The site on this Sphingobium phage protein asks a binder to cover greasy helical surface while satisfying the charged and polar groups scattered around it. Phenylalanine, valine and leucine side chains lie close to acids, amides and serines, so hydrophobic burial and hydrogen bonding have to share the same space.

The target sequence is: MVNFVTPSRYDQTLADKGVSVAIDENGVYYGTFDVKCYDPYSPFFKVARERYQRTHKATIKLLKTDQEKVIHQFVHLAMFGWKDINDENGPVAFNKDVAFEFLTQTEIGLFVFSELVSQASDIDNFKAEEELVDAPDEDDAVDPMIDAGDIAKN

The starting design, a 63-residue minibinder, is: MYPLDILPYYLIKIRKLVQELPGSEEEKQSLYRKYIKELGKAENFDEIKEVAEKIIKELKKEQ

Folding the sequences together gives this model.
């Protein structure tokens, strides 16, 4: 078996750690959302998606629209936190079911989803700064040892 | 295209086309929100694709 070693398209550690995305529209702040890299062409993503589909098979079947299926997948594969999201009683703690409702049931939800999926799909957001590197980086072009079934854990 | 990639693909594509238009950022964001609202009415992948392609056709005429 040939085990090719190629340059990484992006930093997998940073892709798994994620980034925080502040959503702002015309000076109106809608919150900050923590997202992981959402790259359908990554072997790690393909494994995570297969596990997601197995784990949530019954729930996915009951979703009413194809838009909800897309958003549910994004929430479960990519989202892991938020801040400054409130209801009438104050701050709402992040969990994936609540995030799904925020994105599917609110007037701004689809807009927020569009911004988040755009940012999570942009691999440039998951590249380390290379201008001043104090120590050599390991070039891990492929890591089959990443936990394929646990999207909430890195 | 994998069906669950259809909506993300079109959202990103429409966003880029809107950003290429002349005008202020406020005007572009307002236009993008209008298109997002139109897309939000689509319930299945065929409808998403149909609405998105109509929007893309409109955007290309305006350039």
């Amino acid at each position: 078996m040939v085990n090719f070693v190629t340059p990484s398209r992006y930093d997998q550690t940073l892709a798994d750690k994620g980034v925080s995305v502040a959503i702002d529209e015309n000076g109106v702040y809608y919150g900050t959302f923590d997202v992981k890299c959402y790259d359908p062409y990554s072997p790690f993503f393909k494994v995570a998606r297969e596990r997601y589909q197995r784990t949530h098979k019954a729930t996915i079947k009951l979703l009413k629209t194809d838009q909800e299926k897309v958003i549910h997948q994004f929430v479960h594969l990519a989202m892991f936190g938020w801040k400054d999201i409130n209801d009438e009683n104050g701050p709402v703690a992040f969990n994936k079911d609540v995030a799904f409702e925020f994105l599917t049931q609110t007037e701004i939800g689809l807009f927020v989803f569009s911004e988040l999926v755009s940012q999570a799909s942009d691999i440039d957001n998951f590249k380390a700064e290379e201008e001043l590197v104090d120590a050599p980086d390991e070039d891990d072009a492929v890591d089959p040892m990443i936990d394929a079934g646990d999207i909430a854990k890195n | 295209m994998y069906p669950l990639d259809i909506l993300p693909y079109y959202l990103i594509k429409i966003r880029k086309l809107v950003q290429e238009l002349p005008g202020s950022e406020e005007e572009k964001q307002s236009l993008y929100r209008k298109y997002i609202k139109e897309l939000g009415k689509a319930e299945n992948f065929d409808e998403i694709k149909e609405v998105a392609e109509k929007i893309i056709k409109e955007l290309k005429k305006e350039q």

All structures here are computed rather than measured, so every effect on binding is a prediction.

The binder's first helix lies across the target's Val70, Phe113 and Val117, with salt bridges from binder Asp5 and Arg15 to target Arg49 and Glu115. Its second helix covers target Leu110 and Phe111, and the turn into its third meets target Asp66 and Gln67. Each trial alters the parent, the best design so far, which is initially the starting design.

The first trial puts threonine in place of Ala42 and phenylalanine in place of Ile48. In the parent, Ala42 hydrogen-bonds through its backbone to the target's Gln67, and Ile48 rests against that same residue. The modelled interface deteriorates sharply. Thr42 only grazes Gln67, Phe48 finds no lasting contact, and binder Leu7 leaves target Phe113. Added bulk may disturb the fit around Gln67, though neither substitution can be blamed individually.

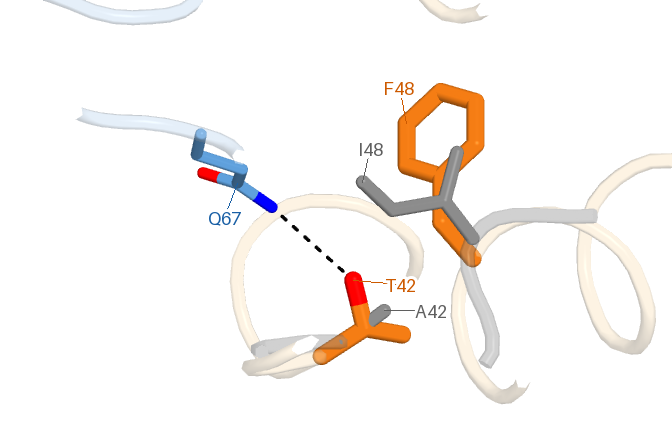
Threonine in place of Ala42 and phenylalanine in place of Ile48 near target Gln67, with the old binder overlaid on the new pose, old side chains gray, new ones orange and target residues blue. These views use one predicted model apiece and draw its polar contacts as dashes; some don't hold up in repeat predictions, and the text doesn't count them.

Next come glutamine in place of Arg33 and tryptophan in place of Phe45. Arg33 forms a salt bridge with target Glu25 and leans on Phe111, while Phe45 touches target Asp66 and Val70 and bonds to Asp66 through its backbone. The pair brings a large predicted loss. Gln33 keeps Phe111 and hydrogen-bonds to target Tyr30, but the salt bridge is gone. Trp45 retains the old contacts and adds a hydrogen bond to Asp66. The missing charge pair or the larger ring could be responsible.

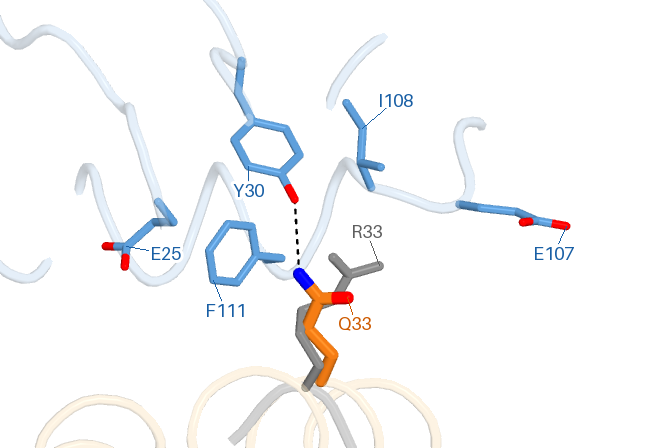
Glutamine in place of Arg33, with target Glu25, Tyr30, Glu107, Ile108 and Phe111.

Trial 3 places leucine in place of Gly40, a second-helix residue that just brushes the target's Gln67 and Leu110. The design ranks far lower. Leu40 contacts both and makes a backbone hydrogen bond to Gln67, but binder Ile36 shifts from target Leu110 and Phe111 to Ser114, and binder Leu7 loses Gln67. The leucine seems to act as a wedge, gaining contacts at its neighbours' expense.

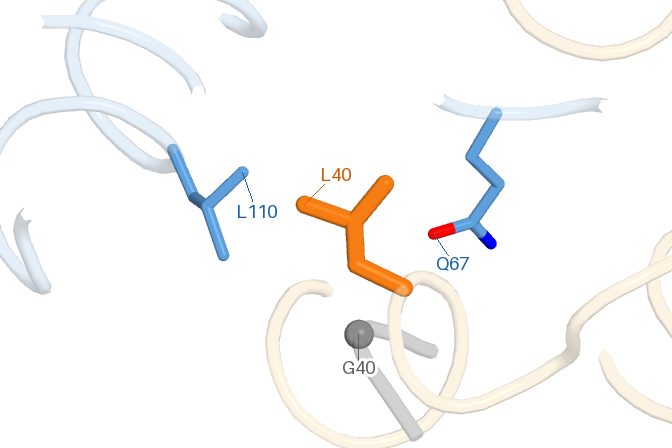
Leucine in place of Gly40, beside target Gln67 and Leu110.

With tyrosine in place of Ala42, trial 4 changes only the loop residue whose backbone bonds to target Gln67. The result is a predicted loss. That bond survives, but the ring adds no contact. Binder Leu4 and Leu7 lose target Gln73 and Val70 respectively, while binder Arg15 settles against target Glu115, suggesting that the larger residue shifts how the binder sits.

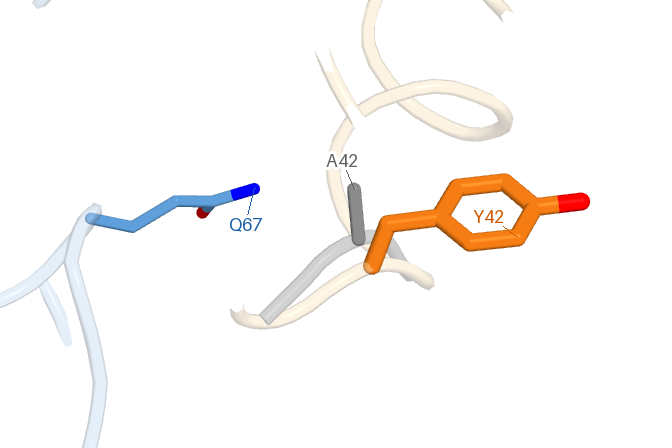
Tyrosine in place of Ala42, next to target Gln67.

Trial 5 introduces glutamine in place of Glu43, which lies against target Thr65 and shares a backbone-to-backbone hydrogen bond with Asp66. The ranking is essentially unchanged, and the parent stays. Gln43 gives up Thr65 but keeps the backbone bond, so this position probably contributes more through its main chain than through its charge.

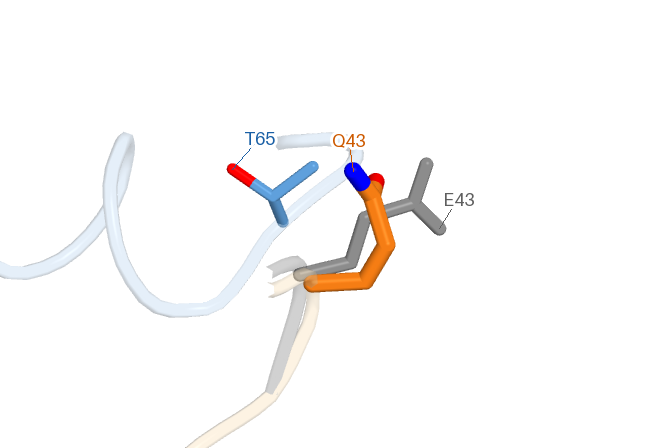
Glutamine in place of Glu43, near target Thr65.

Serine in place of Leu4 and lysine in place of Gln29 make up trial 6. Leu4 nestles among the target's Lys69, Val70 and Gln73, and Gln29 touches target Glu25. The modelled interface deteriorates badly. Ser4 offers only a hydrogen bond to Gln73, and Lys29 holds no steady contact despite the nearby acid. Binder Tyr2 and Tyr32 lose their hydrogen bonds to target Gln53 and Ser114, and binder Ile36 slips off target Phe111. Removing the leucine's hydrophobic cover is a plausible cause, but the lysine may share in it.

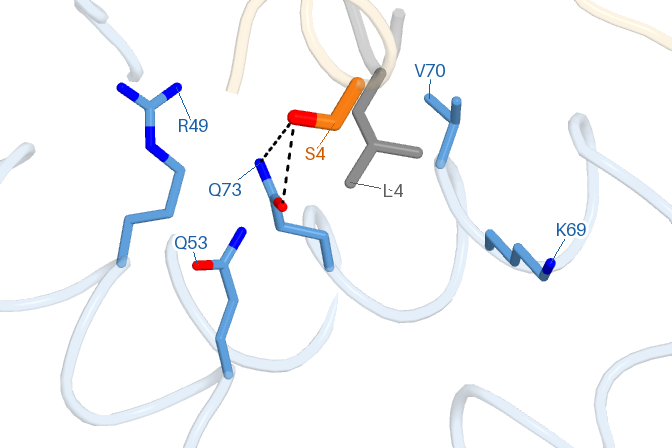
Serine in place of Leu4, with target Arg49, Gln53, Lys69, Val70 and Gln73.

Trial 7 combines phenylalanine in place of Tyr32 with aspartate in place of Asn44. Tyr32 lies on target Phe111 and Ser114 and hydrogen-bonds to the serine, whereas Asn44 only skims target Asp66. This design ranks lower. Phe32 preserves the packing but has no hydroxyl for the bond, and Asp44 remains marginal. Binder Glu43 gains a backbone bond to target Gln67. The loss could reflect the missing hydroxyl, the new negative charge near Asp66, or both.

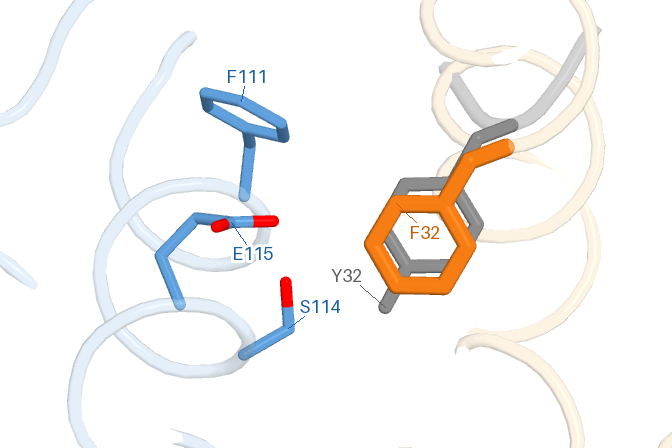
Phenylalanine in place of Tyr32, with target Phe111, Ser114 and Glu115.

Trial 8 uses histidine in place of Ala42, the backbone partner of target Gln67. Here the modelled interface deteriorates. His42 keeps the bond and nothing else visibly changes, so the contacts do not explain the result. Still, every larger residue tried here has accompanied a loss, which hints that the turn prefers a small one.

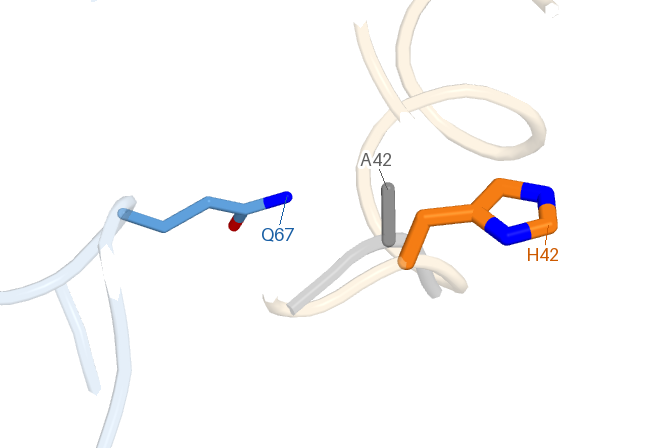
Histidine in place of Ala42, next to target Gln67.

In trial 9, the substitutions are phenylalanine in place of Leu7 and tyrosine in place of Arg33. Leu7 sits among target Gln67, Val70 and Phe113, and Arg33 pairs with target Glu25 while touching Phe111. A large predicted loss follows. Phe7 keeps the leucine's partners and also reaches target Leu110. Tyr33 contacts target Ile108 and Phe111 and bonds to the backbone of Glu107, but the salt bridge disappears, as does binder Ile36's contact with Phe111. Crowding at position 7 and the lost charge at 33 are both possible causes.

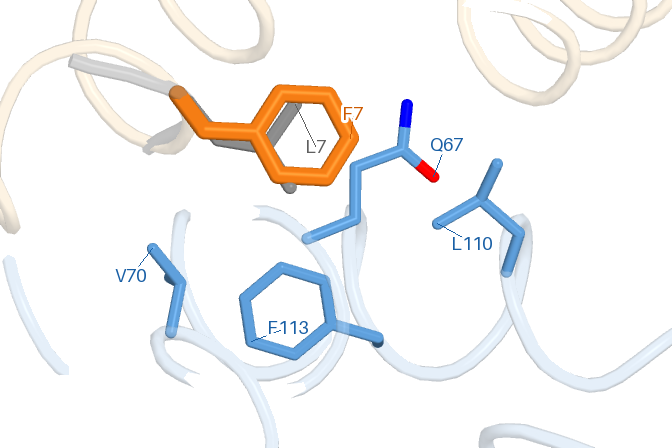
Phenylalanine in place of Leu7, among target Gln67, Val70, Leu110 and Phe113.

Trial 10 has alanine in place of Leu7, shortening the side chain that meets target Gln67, Val70 and Phe113. It ranks far below the parent. The model yields no reliable bound arrangement, so there are no new contacts to interpret. A methyl group is presumably too small to fill the leucine's space.

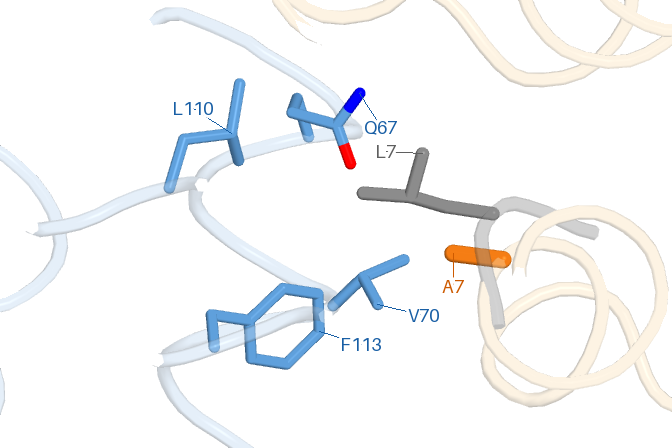
Alanine in place of Leu7, with target Gln67, Val70, Leu110 and Phe113.

Tyrosine in place of Phe45, in trial 11, adds a hydroxyl to the ring that lies against target Asp66 and Val70. The predicted loss is large. Tyr45 retains the backbone bond to Asp66 but no longer packs against either residue. The extended ring may not fit where phenylalanine did.

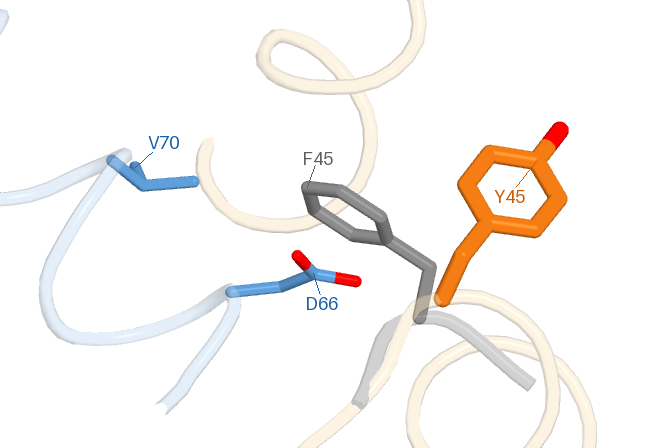
Tyrosine in place of Phe45, near target Asp66 and Val70.

Trial 12 puts threonine in place of Tyr32, whose ring covers target Phe111 and which hydrogen-bonds to Ser114. The design ranks lower. Thr32 hardly reaches Phe111 and loses Ser114, which binder Arg15 now touches and bonds to instead. Both replacements for Tyr32 forfeit its hydrogen bond, suggesting that the hydroxyl helps when a long ring holds it in position.

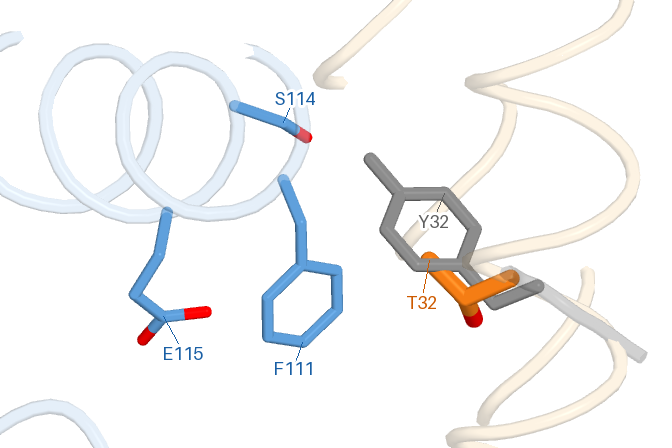
Threonine in place of Tyr32, with target Phe111, Ser114 and Glu115.

Trial 13 brings asparagine in place of Phe45, the third-helix residue against target Asp66 and Val70. The modelled interface improves, and this design becomes the parent. Asn45 gives up Val70 but stays against Asp66, keeping the backbone bond and adding another hydrogen bond to it. A compact amide probably suits this acidic spot better than a ring does. Tryptophan also made an extra bond, in a losing pair, so size may matter alongside the ability to donate one.

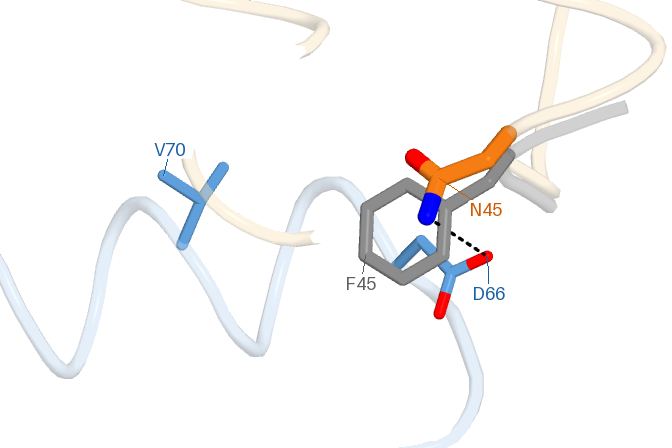
Asparagine in place of Phe45, near target Asp66 and Val70.

With Asn45 carried forward, trial 14 tests tyrosine in place of Leu7, which contacts target Gln67, Val70 and Phe113. The modelled interface deteriorates steeply. Like phenylalanine, Tyr7 extends to target Leu110. Binder Arg33 gains a salt bridge to target Glu107, but binder Asn45 loses its added bond to Asp66. With smaller and larger residues both faring poorly, the space appears to match leucine closely.

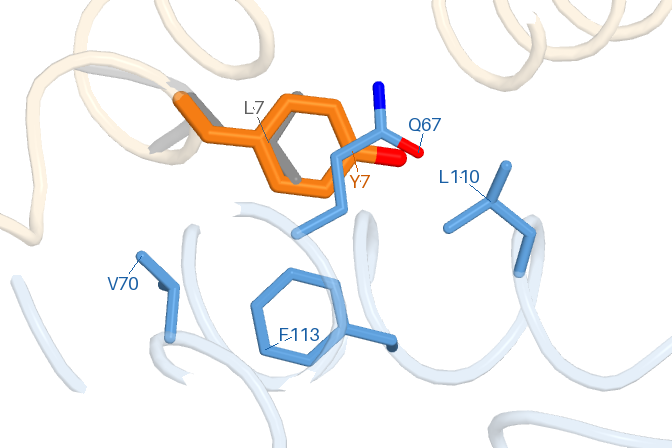
Tyrosine in place of Leu7, among target Gln67, Val70, Leu110 and Phe113.

Trial 15 pairs histidine in place of Tyr2 with alanine in place of Gly40. Tyr2 rests on target Arg49 and hydrogen-bonds to Gln53, and Gly40 lightly touches target Gln67 and Leu110. The outcome is a predicted gain, and both substitutions pass into the new parent. His2 keeps Arg49 without the Gln53 bond, Ala40 remains marginal, and binder Leu7 loses target Val70, so the contacts do not account for the gain. Alanine may steady the helix without leucine's crowding, but neither substitution is tested alone.

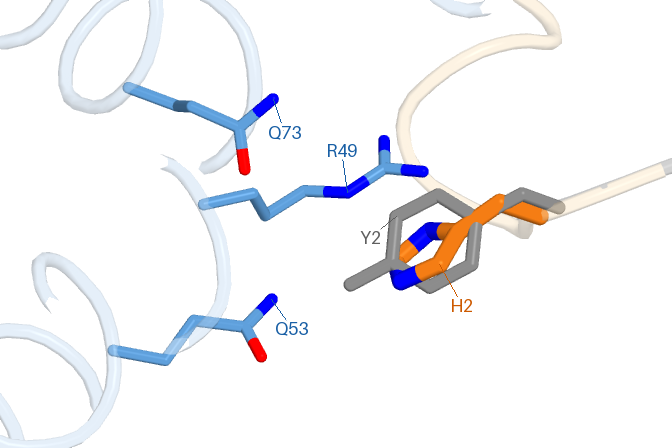
Histidine in place of Tyr2, with target Arg49, Gln53 and Gln73.

Trial 16 sets methionine in place of Leu39 and histidine in place of Glu43. Leu39 bonds through its backbone to target Gln67, and Glu43 touches target Thr65 and bonds to the backbone of Asp66. The design ranks about level with the parent, which is retained. All those contacts persist, His43 adds a backbone bond to Gln67, and binder Leu7 regains target Val70. Such tolerance fits positions that work mainly through their main chains.

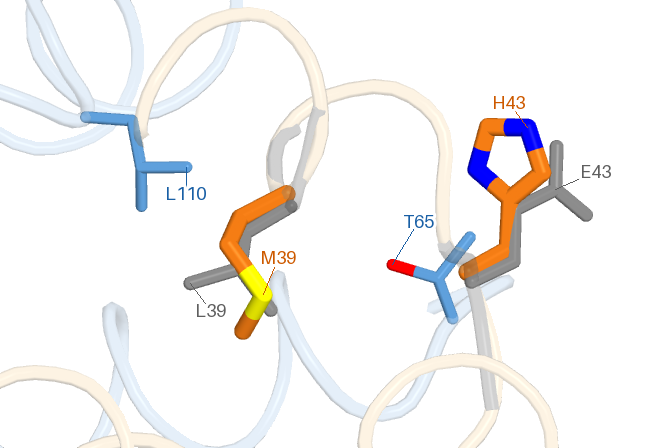
Methionine in place of Leu39 and histidine in place of Glu43, with target Thr65 and Leu110.

The best design overall comes from trial 15 and carries His2, Ala40 and Asn45. It ranks far higher than the starting design, and its interface is predicted with confidence.

Its sequence is: MHPLDILPYYLIKIRKLVQELPGSEEEKQSLYRKYIKELAKAENNDEIKEVAEKIIKELKKEQ

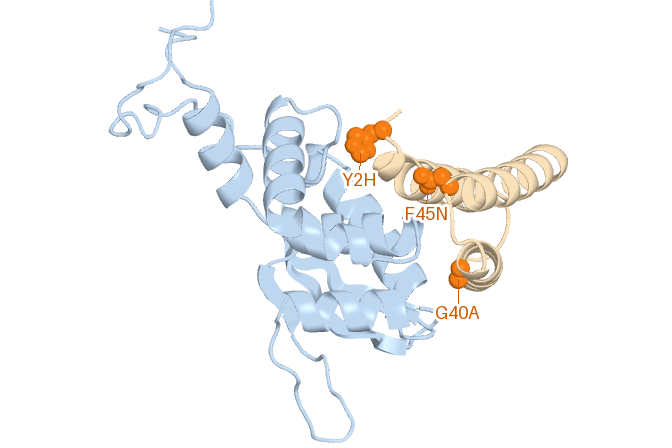
The whole final complex, with the target pale blue, the binder pale orange and the side chains that differ from the start as orange spheres.

Against this target, the predictions favor leucine at binder position 7, beside target Gln67 and Phe113, and tyrosine at 32, spanning target Phe111 and Ser114. They also support keeping binder Leu4 over target Lys69 and Val70, binder Arg33 paired with target Glu25, and binder Ile48 against target Gln67, although those were changed only in pairs. Binder Asp5, Pro8, Leu11, Ile12, Arg15 and Ile36 supply further salt bridges and packing, but are untested.

Around target Asp66 and Gln67, the predictions favor backbone hydrogen bonds from binder positions 39, 42, 43 and 45, with alanine at 42, a small residue at 40 and asparagine at 45. Position 43 accepts varied side chains. They argue against bulk at 40 and 42, rings at 45, and either shrinking Leu7 or making it aromatic, even when a larger side chain touches more of the target.